Researcher: The target is the DUF3072 domain-containing protein from Fulvimarina: MSQTTRFDHPEHGSYDSPAAVAADEKLSTEDKKTLLQEWKQSLEHVLVNDPHASDAKTTRDEIDRAEMTL

The starting minibinder is: MELLSSELESYSDYYLLIARFRARTKSGRELEVRAYLTAKKSSPPENPYAYGVIHFVDDVDDVSEDEVRELSREAIRIARPVIKKLILALHQ

Co-folded model of the target and the binder:
Amino acid sequence: MSQTTRFDHPEHGSYDSPAAVAADEKLSTEDKKTLLQEWKQSLEHVLVNDPHASDAKTTRDEIDRAEMTL
Amino acid sequence: MELLSSELESYSDYYLLIARFRARTKSGRELEVRAYLTAKKSSPPENPYAYGVIHFVDDVDDVSEDEVRELSREAIRIARPVIKKLILALHQ
């Protein structure tokens, strides 16, 4: 049962993982924090509508870890 | 891919579009794909600043990463005009 979620941003494009956001040298630290928070907000909407979305839960945890490196 | 439904929710600081699609993979599988796009109310309604996630509701273990990316781009391409149209309808 591998579901997936992918984040899209109108200025920065798509990211495959929260770690990729944190590693993107083109982003300022503030932009990284903003993108990760926007991604996390979006995952909460997914989980309200599909509580079984285990990939969304996993990605949310990955966002928390990525935020800690900033 | 085929748009099945779209809903716009309004919150204090943003709008949320939930768009549901039927997609068909190259192998012939039908998948449900959902777009969850957020548009800040601080952005102009004529050009909403929308970000979010594309969620594959079904198991995609048998779909390549490249195809997942292509399907995601297609869903975003369809959903962005949809959220704009729905936001503008609220401002008429």
């Amino acid at each position: 049962m591998s579901q997936t979620t992918r984040f899209d941003h109108p200025e920065h494009g798509s990211y495959d993982s929260p770690a990729a956001v944190a590693a993107d040298e083109k982003l300022s630290t503030e932009d990284k924090k903003t993108l990760l928070q926007e991604w996390k907000q979006s995952l909460e909407h997914v989980l309200v509508n599909d509580p079984h979305a285990s990939d969304a839960k996993t990605t949310r945890d990955e966002i928390d870890r990525a935020e800690m490196t900033l | 891919m085929e748009l099945l439904s779209s809903e716009l929710e309004s919150y204090s600081d943003y709008y949320l579009l939930i768009a549901r699609f039927r997609a068909r993979t190259k192998s012939g599988r039908e998948l449900e794909v959902r777009a969850y796009l957020t548009a800040k109310k601080s952005s102009p309604p004529e050009n909403p600043y929308a970000y979010g996630v594309i969620h594959f509701v079904d198991d995609v273990d048998d779909v390549s990463e490249d195809e997942v990316r292509e399907l995601s781009r297609e869903a975003i391409r369809i959903a962005r005009p949809v959220i704009k149209k729905l936001i503008l309808a609220l401002h008429q």

Modeller: Every structure and binding outcome here is computed rather than measured.

Researcher: The first variant changes the binder's Tyr14 to Ile, Val53 to Ala, His55 to Tyr and Asp59 to Leu. What happens?

Modeller: Predicted affinity decreases. Ile14 only grazes the target's His45, which tyrosine lay against, and Ala53 loosens valine's hold on target Arg6, Phe7 and Ser42. Tyr55 trades target Asp50 for Ala53, and Leu59 gives up a hydrogen bond to target Ser2. The binder's Lys40 also loses its salt bridge with target Glu38. Any of these could contribute, and the starting design remains the incumbent.

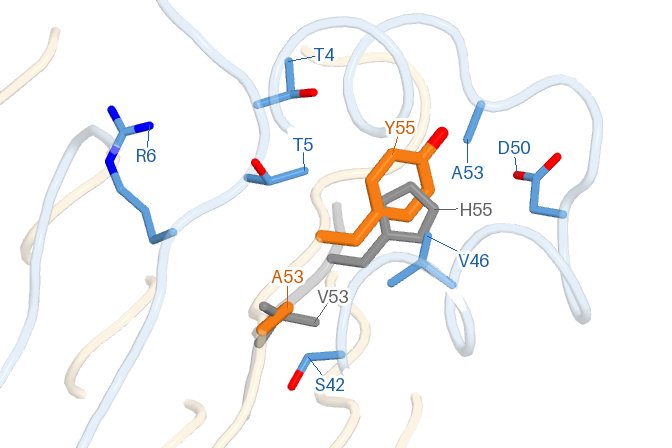
His55 to Tyr and Val53 to Ala near target Thr5, Arg6, Ser42 and Val46, with old side chains gray, new ones orange and target residues blue. The close-ups each come from a single predicted structure, whose polar contacts are dashed; the discussion ignores those that don't recur across predictions.

Researcher: What about Leu16 to Ile and Ile18 to Leu, in the binder's second strand?

Modeller: Predicted binding is essentially unchanged. Position 16 still touches target His45 and position 18 still skims target Asn49, although the binder's Tyr14 slips off His45. Exchanging these similar side chains seems tolerated, but neither is kept.

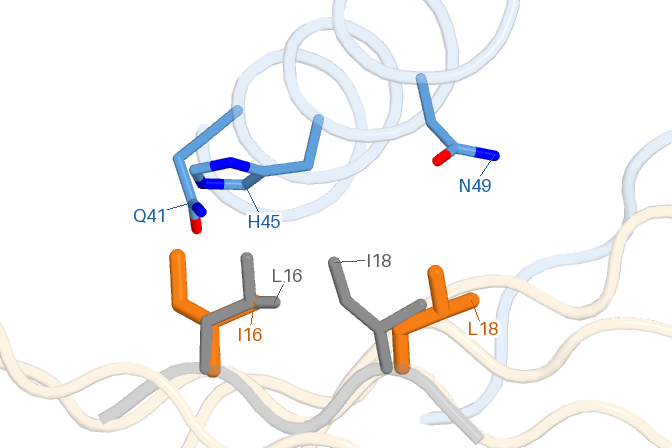
Leu16 to Ile and Ile18 to Leu, with target Gln41, His45 and Asn49.

Researcher: And Tyr36 to His with Val53 to Gln?

Modeller: That is a far poorer predicted binder. Tyr36, in the third strand, spans the target's helical His45, Val46 and Asn49, whereas the smaller histidine misses His45. In the fourth strand, Gln53 hydrogen-bonds to target Trp39 and the Arg6 backbone but leaves Phe7. A long polar side chain may fit poorly there, though the two effects can't be separated.

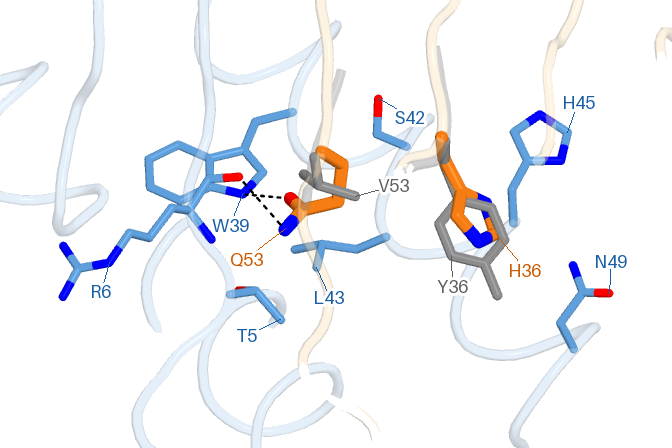
Val53 to Gln and Tyr36 to His, with target Arg6, Trp39, Ser42 and His45.

Researcher: Suppose we take Arg34 to Thr, Tyr36 to Ser, Gly52 to Arg and His55 to Val.

Modeller: The variant comes out far behind in the prediction, with no reliable placement on the target. In the incumbent, Gly52 pairs backbones with target Asp8, while Tyr36 and His55 both meet target Val46. Arginine might crowd that pairing, and the smaller residues might uncover the helix, but there are no new contacts to confirm it.

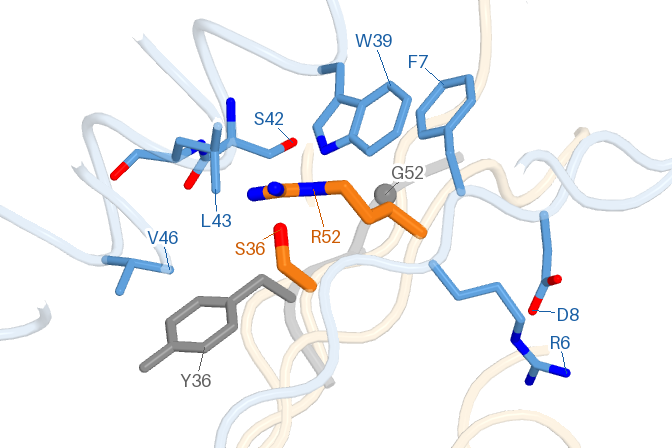
Gly52 to Arg and Tyr36 to Ser, with target Phe7, Asp8, Ser42 and Val46.

Researcher: How does Val57 to Pro fare alongside Ile87 to Val?

Modeller: The pair is predicted to weaken binding. Val57, in a binder loop, makes a backbone hydrogen bond to target Gln3, which disappears with proline, a residue lacking the amide hydrogen. The binder's Asp58 also ends up near the like-charged target Asp55. Position 87 stays off the interface, so the loop is the likelier cause.

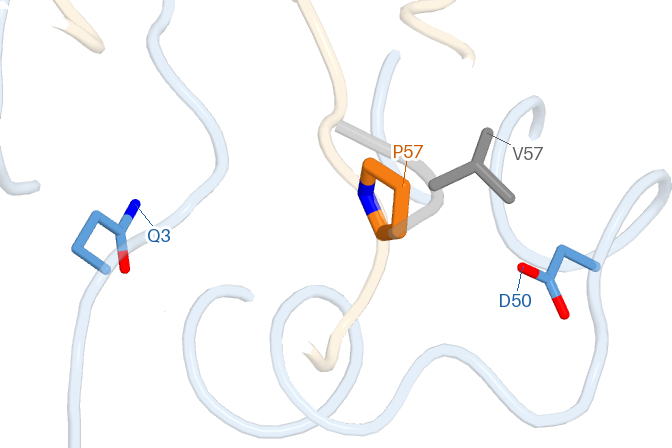
Val57 to Pro, with target Gln3 and Asp50.

Researcher: Then Tyr36 to Ala and Val53 to Phe?

Modeller: Predicted affinity drops sharply. Ala36 retains only a faint touch on target Val46, abandoning His45 and Asn49. Phe53 reaches target Thr5, Leu43 and Val46 but leaves Arg6 and Phe7, and the binder's His55 loses Val46. Bulk at 53 apparently doesn't compensate for the missing ring at 36, and may itself be disruptive.

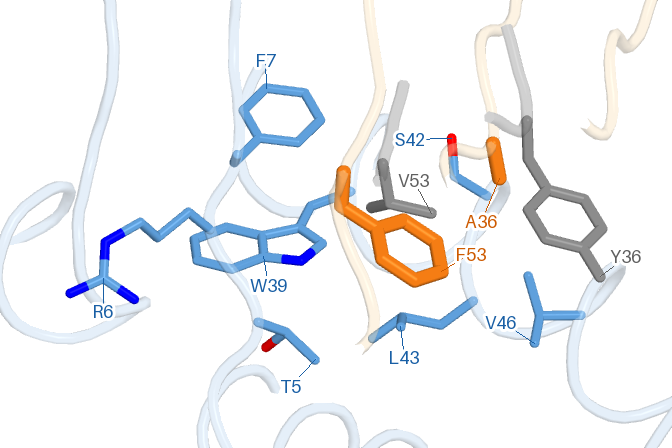
Val53 to Phe and Tyr36 to Ala, with target Thr5, Phe7, Leu43 and Val46.

Researcher: What comes of Tyr51 to Arg, Val53 to Trp, Asp59 to Thr and Ile76 to Phe?

Modeller: They are predicted to diminish binding greatly, and the complex has no dependable arrangement. Tyr51 had rested against target Phe7, His9 and Glu38, with Val53 beside it between the target's strand and helix. A flexible charge and a very large ring plausibly spoil that fit, but no single substitution can be blamed.

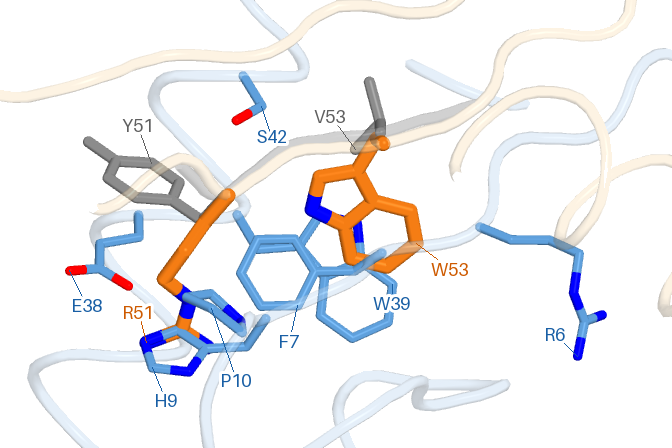
Val53 to Trp and Tyr51 to Arg, with the variant laid onto the earlier design's pose near target Phe7, His9, Glu38 and Ser42.

Researcher: How about Val57 to Leu and Ile76 to Arg?

Modeller: This variant is a poorer predicted binder. Leu57 preserves the backbone bond to target Gln3, and Arg76, on the binder's helix, adds a salt bridge to target Asp8, which isoleucine merely touched. However, the binder's Arg80 already pairs with Asp8, and now loses contact with target Pro10. The neighbouring arginines may compete, though the contacts don't settle it.

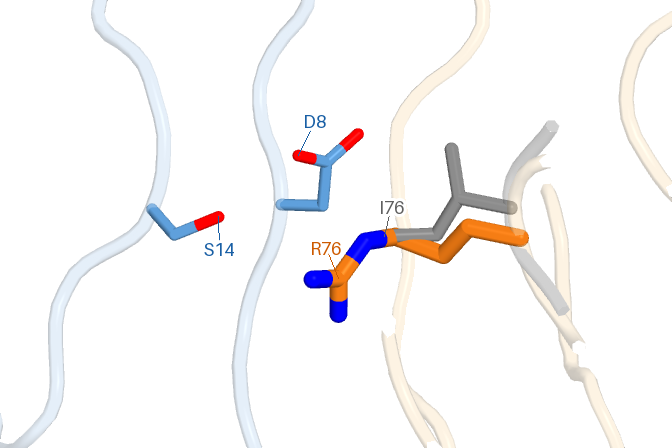
Ile76 to Arg, with target Asp8 and Ser14.

Researcher: What do Thr38 to Ile and Tyr51 to Phe do?

Modeller: Together they are predicted to strengthen binding. Thr38, in the binder's third strand, hardly reached the target helix, while Ile38 settles against its Gln41 and Ser42. Phe51 sheds the hydrogen bond to Gln41 but keeps the ring against target Phe7, His9 and Glu38. The binder's Tyr11 also gains contact with target His45. Fuller nonpolar coverage may explain the gain, and both substitutions enter the incumbent.

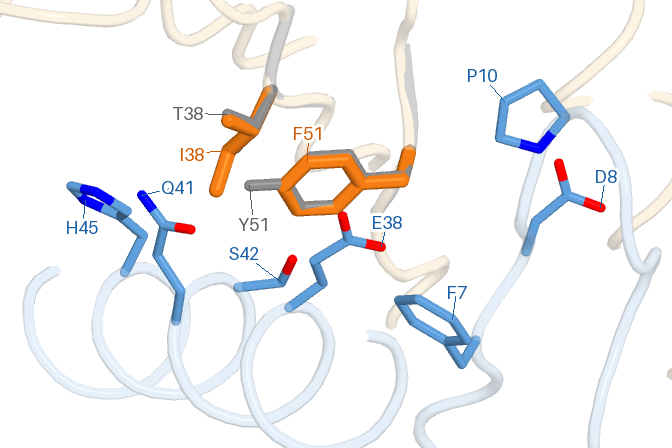
Tyr51 to Phe and Thr38 to Ile, with target Phe7, Glu38, Gln41 and Ser42.

Researcher: From there, Phe51 to Met and Ile54 to Lys?

Modeller: The prediction puts that well behind the incumbent. Met51 leaves target His9 and Glu38 for Thr5, Ser42 and Leu43. Backbone pairing is lost between binder position 54 and target Arg6, and between binder Phe56 and target Thr4. The strand seems to slip, perhaps through losing the ring or placing lysine beside Arg6.

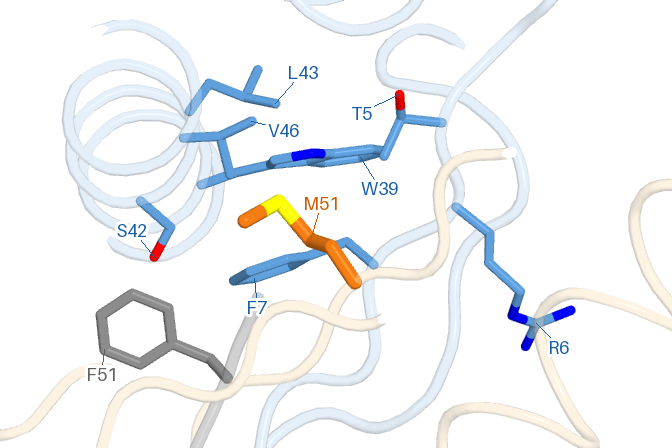
Phe51 to Met, with the old binder laid onto the new pose near target Thr5, Phe7, Ser42 and Leu43.

Researcher: And Tyr49 to Met with Phe56 to Leu?

Modeller: Predicted affinity increases, so both are carried forward. Met49, in a binder loop, stays against target Pro10 and Glu11 but loses tyrosine's contact and hydrogen bond with His9. Leu56 keeps the backbone pairing with target Thr4 without the ring's packing. The binder's Val53 exchanges target Arg6 for Leu43. These contacts don't clearly explain the gain.

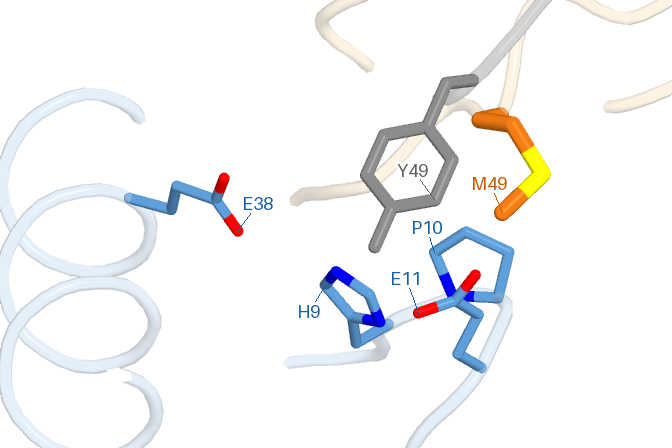
Tyr49 to Met, with target His9, Pro10, Glu11 and Glu38.

Researcher: What follows from Gly52 to Ala, Leu56 to Val, Asp59 to Glu and Arg69 to Lys?

Modeller: A much poorer predicted binder, sitting in a shifted pose. Positions 52 and 56 lose their backbone bonds to target Asp8 and Thr4, and the binder's Tyr36 leaves target His45 and Asn49. Glu59 makes no lasting contact, while Lys69 retains the salt bridge with target Asp16. Even a methyl group at 52 may obstruct strand pairing, consistent with the arginine variant, though neither isolates it.

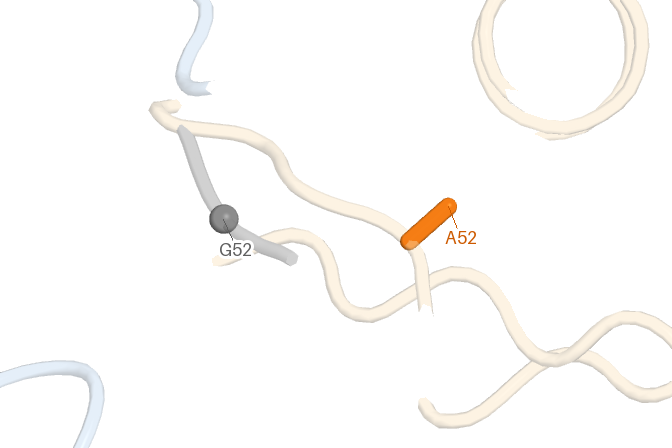
Gly52 to Ala, with the old binder laid onto the new pose and no target residue close enough to draw.

Researcher: Consider Phe51 to Leu and Leu56 to Ile.

Modeller: These are predicted to diminish binding. Leu51 touches the same target residues, Phe7, His9 and Glu38, and Ile56 still pairs with target Thr4. The contacts offer little explanation, although a flat ring may fill the site at 51 better than a branched chain.

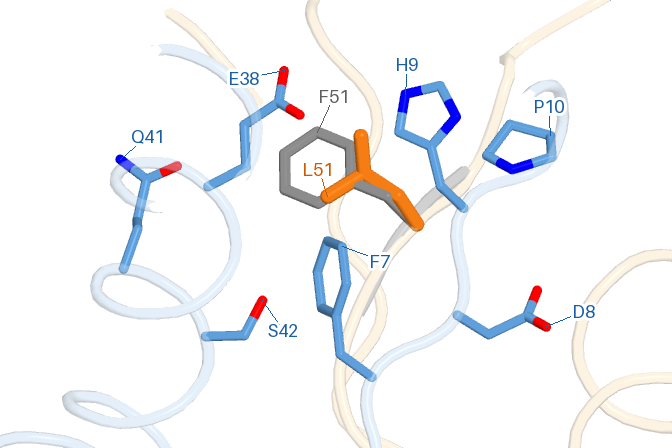
Phe51 to Leu, with target Phe7, His9 and Glu38.

Researcher: What about Leu16 to Asn, Val53 to Thr, Glu65 to Gln and Asp66 to Glu?

Modeller: This variant comes out ahead in the prediction and becomes the incumbent. Thr53 is about valine's size and keeps contact with target Thr5 and Val46, giving up Phe7 and Leu43 but hydrogen-bonding to Ser42. The binder's Tyr36 gains a backbone hydrogen bond with that serine too. Asn16 still meets target His45, while Gln65 only brushes the target and Glu66 stays clear. Threonine's hydroxyl is a plausible contributor, but all four changed together.

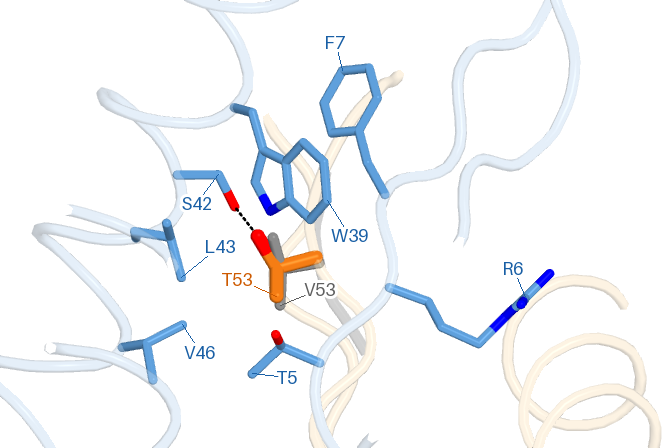
Val53 to Thr, with target Thr5, Ser42, Leu43 and Val46.

Researcher: How do Tyr36 to Phe and Phe51 to Ile compare?

Modeller: Predicted affinity decreases steeply. Phe36 keeps tyrosine's contacts, and Ile51 keeps phenylalanine's while adding target Pro10. The binder's His55 does lose a hydrogen bond to target Asp55, but that hardly explains so large a fall. The hydroxyl at 36 or the ring at 51 may matter more than the contacts suggest.

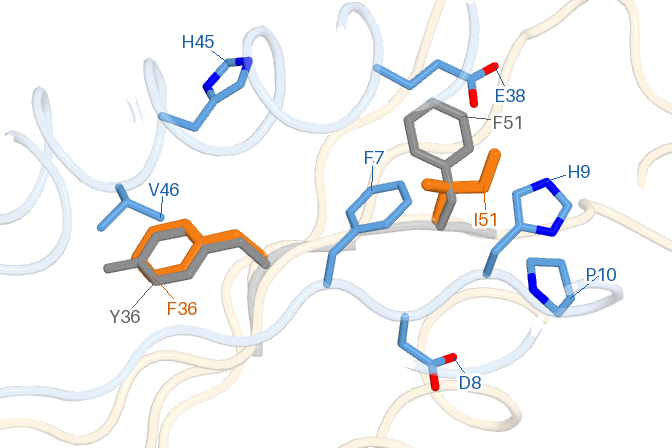
Phe51 to Ile and Tyr36 to Phe, with target Phe7, Pro10, His45 and Val46.

Researcher: And Met49 to Ser with His55 to Ile?

Modeller: Predicted binding holds about level. Ser49 leaves target Glu11 and only grazes Pro10. Ile55 loosens contact with target Thr5 and Val46 and cannot make histidine's hydrogen bond to target Asp55. The binder's Val60 gains contact with target Thr4, possibly offsetting those losses. Neither substitution is kept.

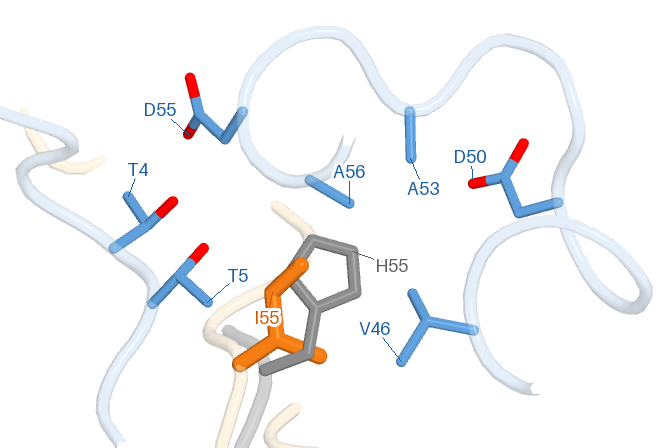
His55 to Ile, with target Thr5, Val46 and Asp55.

Researcher: Which design is best overall?

Modeller: The one carrying Asn16, Ile38, Met49, Phe51, Thr53, Leu56, Gln65 and Glu66, a far better predicted binder than the start, with a confidently modelled interface: MELLSSELESYSDYYNLIARFRARTKSGRELEVRAYLIAKKSSPPENPMAFGTIHLVDDVDDVSQEEVRELSREAIRIARPVIKKLILALHQ

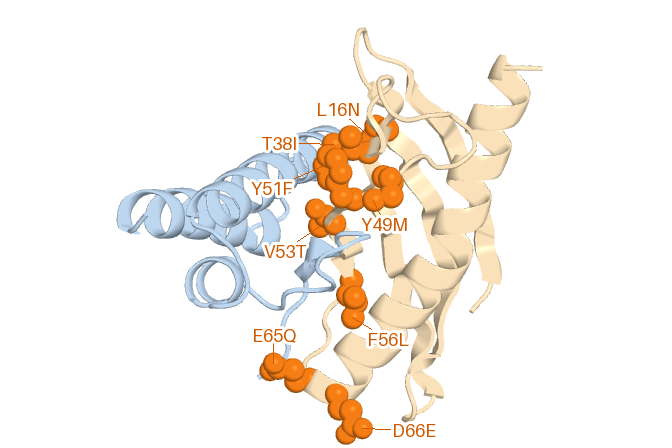
The whole final complex, with the target pale blue, the binder pale orange and side chains that differ from the start as orange spheres.

Researcher: So what does this target want from a binder?

Modeller: The predictions favor a strand whose positions 52, 54 and 56 pair backbones with target Asp8, Arg6 and Thr4, with glycine at 52. Along that strand, they favor an aromatic ring at 51 against target Phe7, and a compact branched residue at 53, preferably threonine beside target Ser42.

Against the target helix, they favor binder Tyr36 and Ile38, with Tyr11, Tyr14 and Asn16 around target His45. The binder's Lys40, Arg69 and Arg80 supply salt bridges to target Glu38, Asp16 and Asp8, while positions 16, 49 and 55 appear more tolerant.

Since substitutions came in groups, the cautions are inferences: avoid replacing the binder's Tyr36 or Gly52, removing the ring at 51, putting alanine or long or bulky side chains at 53, or introducing lysine at 54, proline at 57 or another arginine at 76.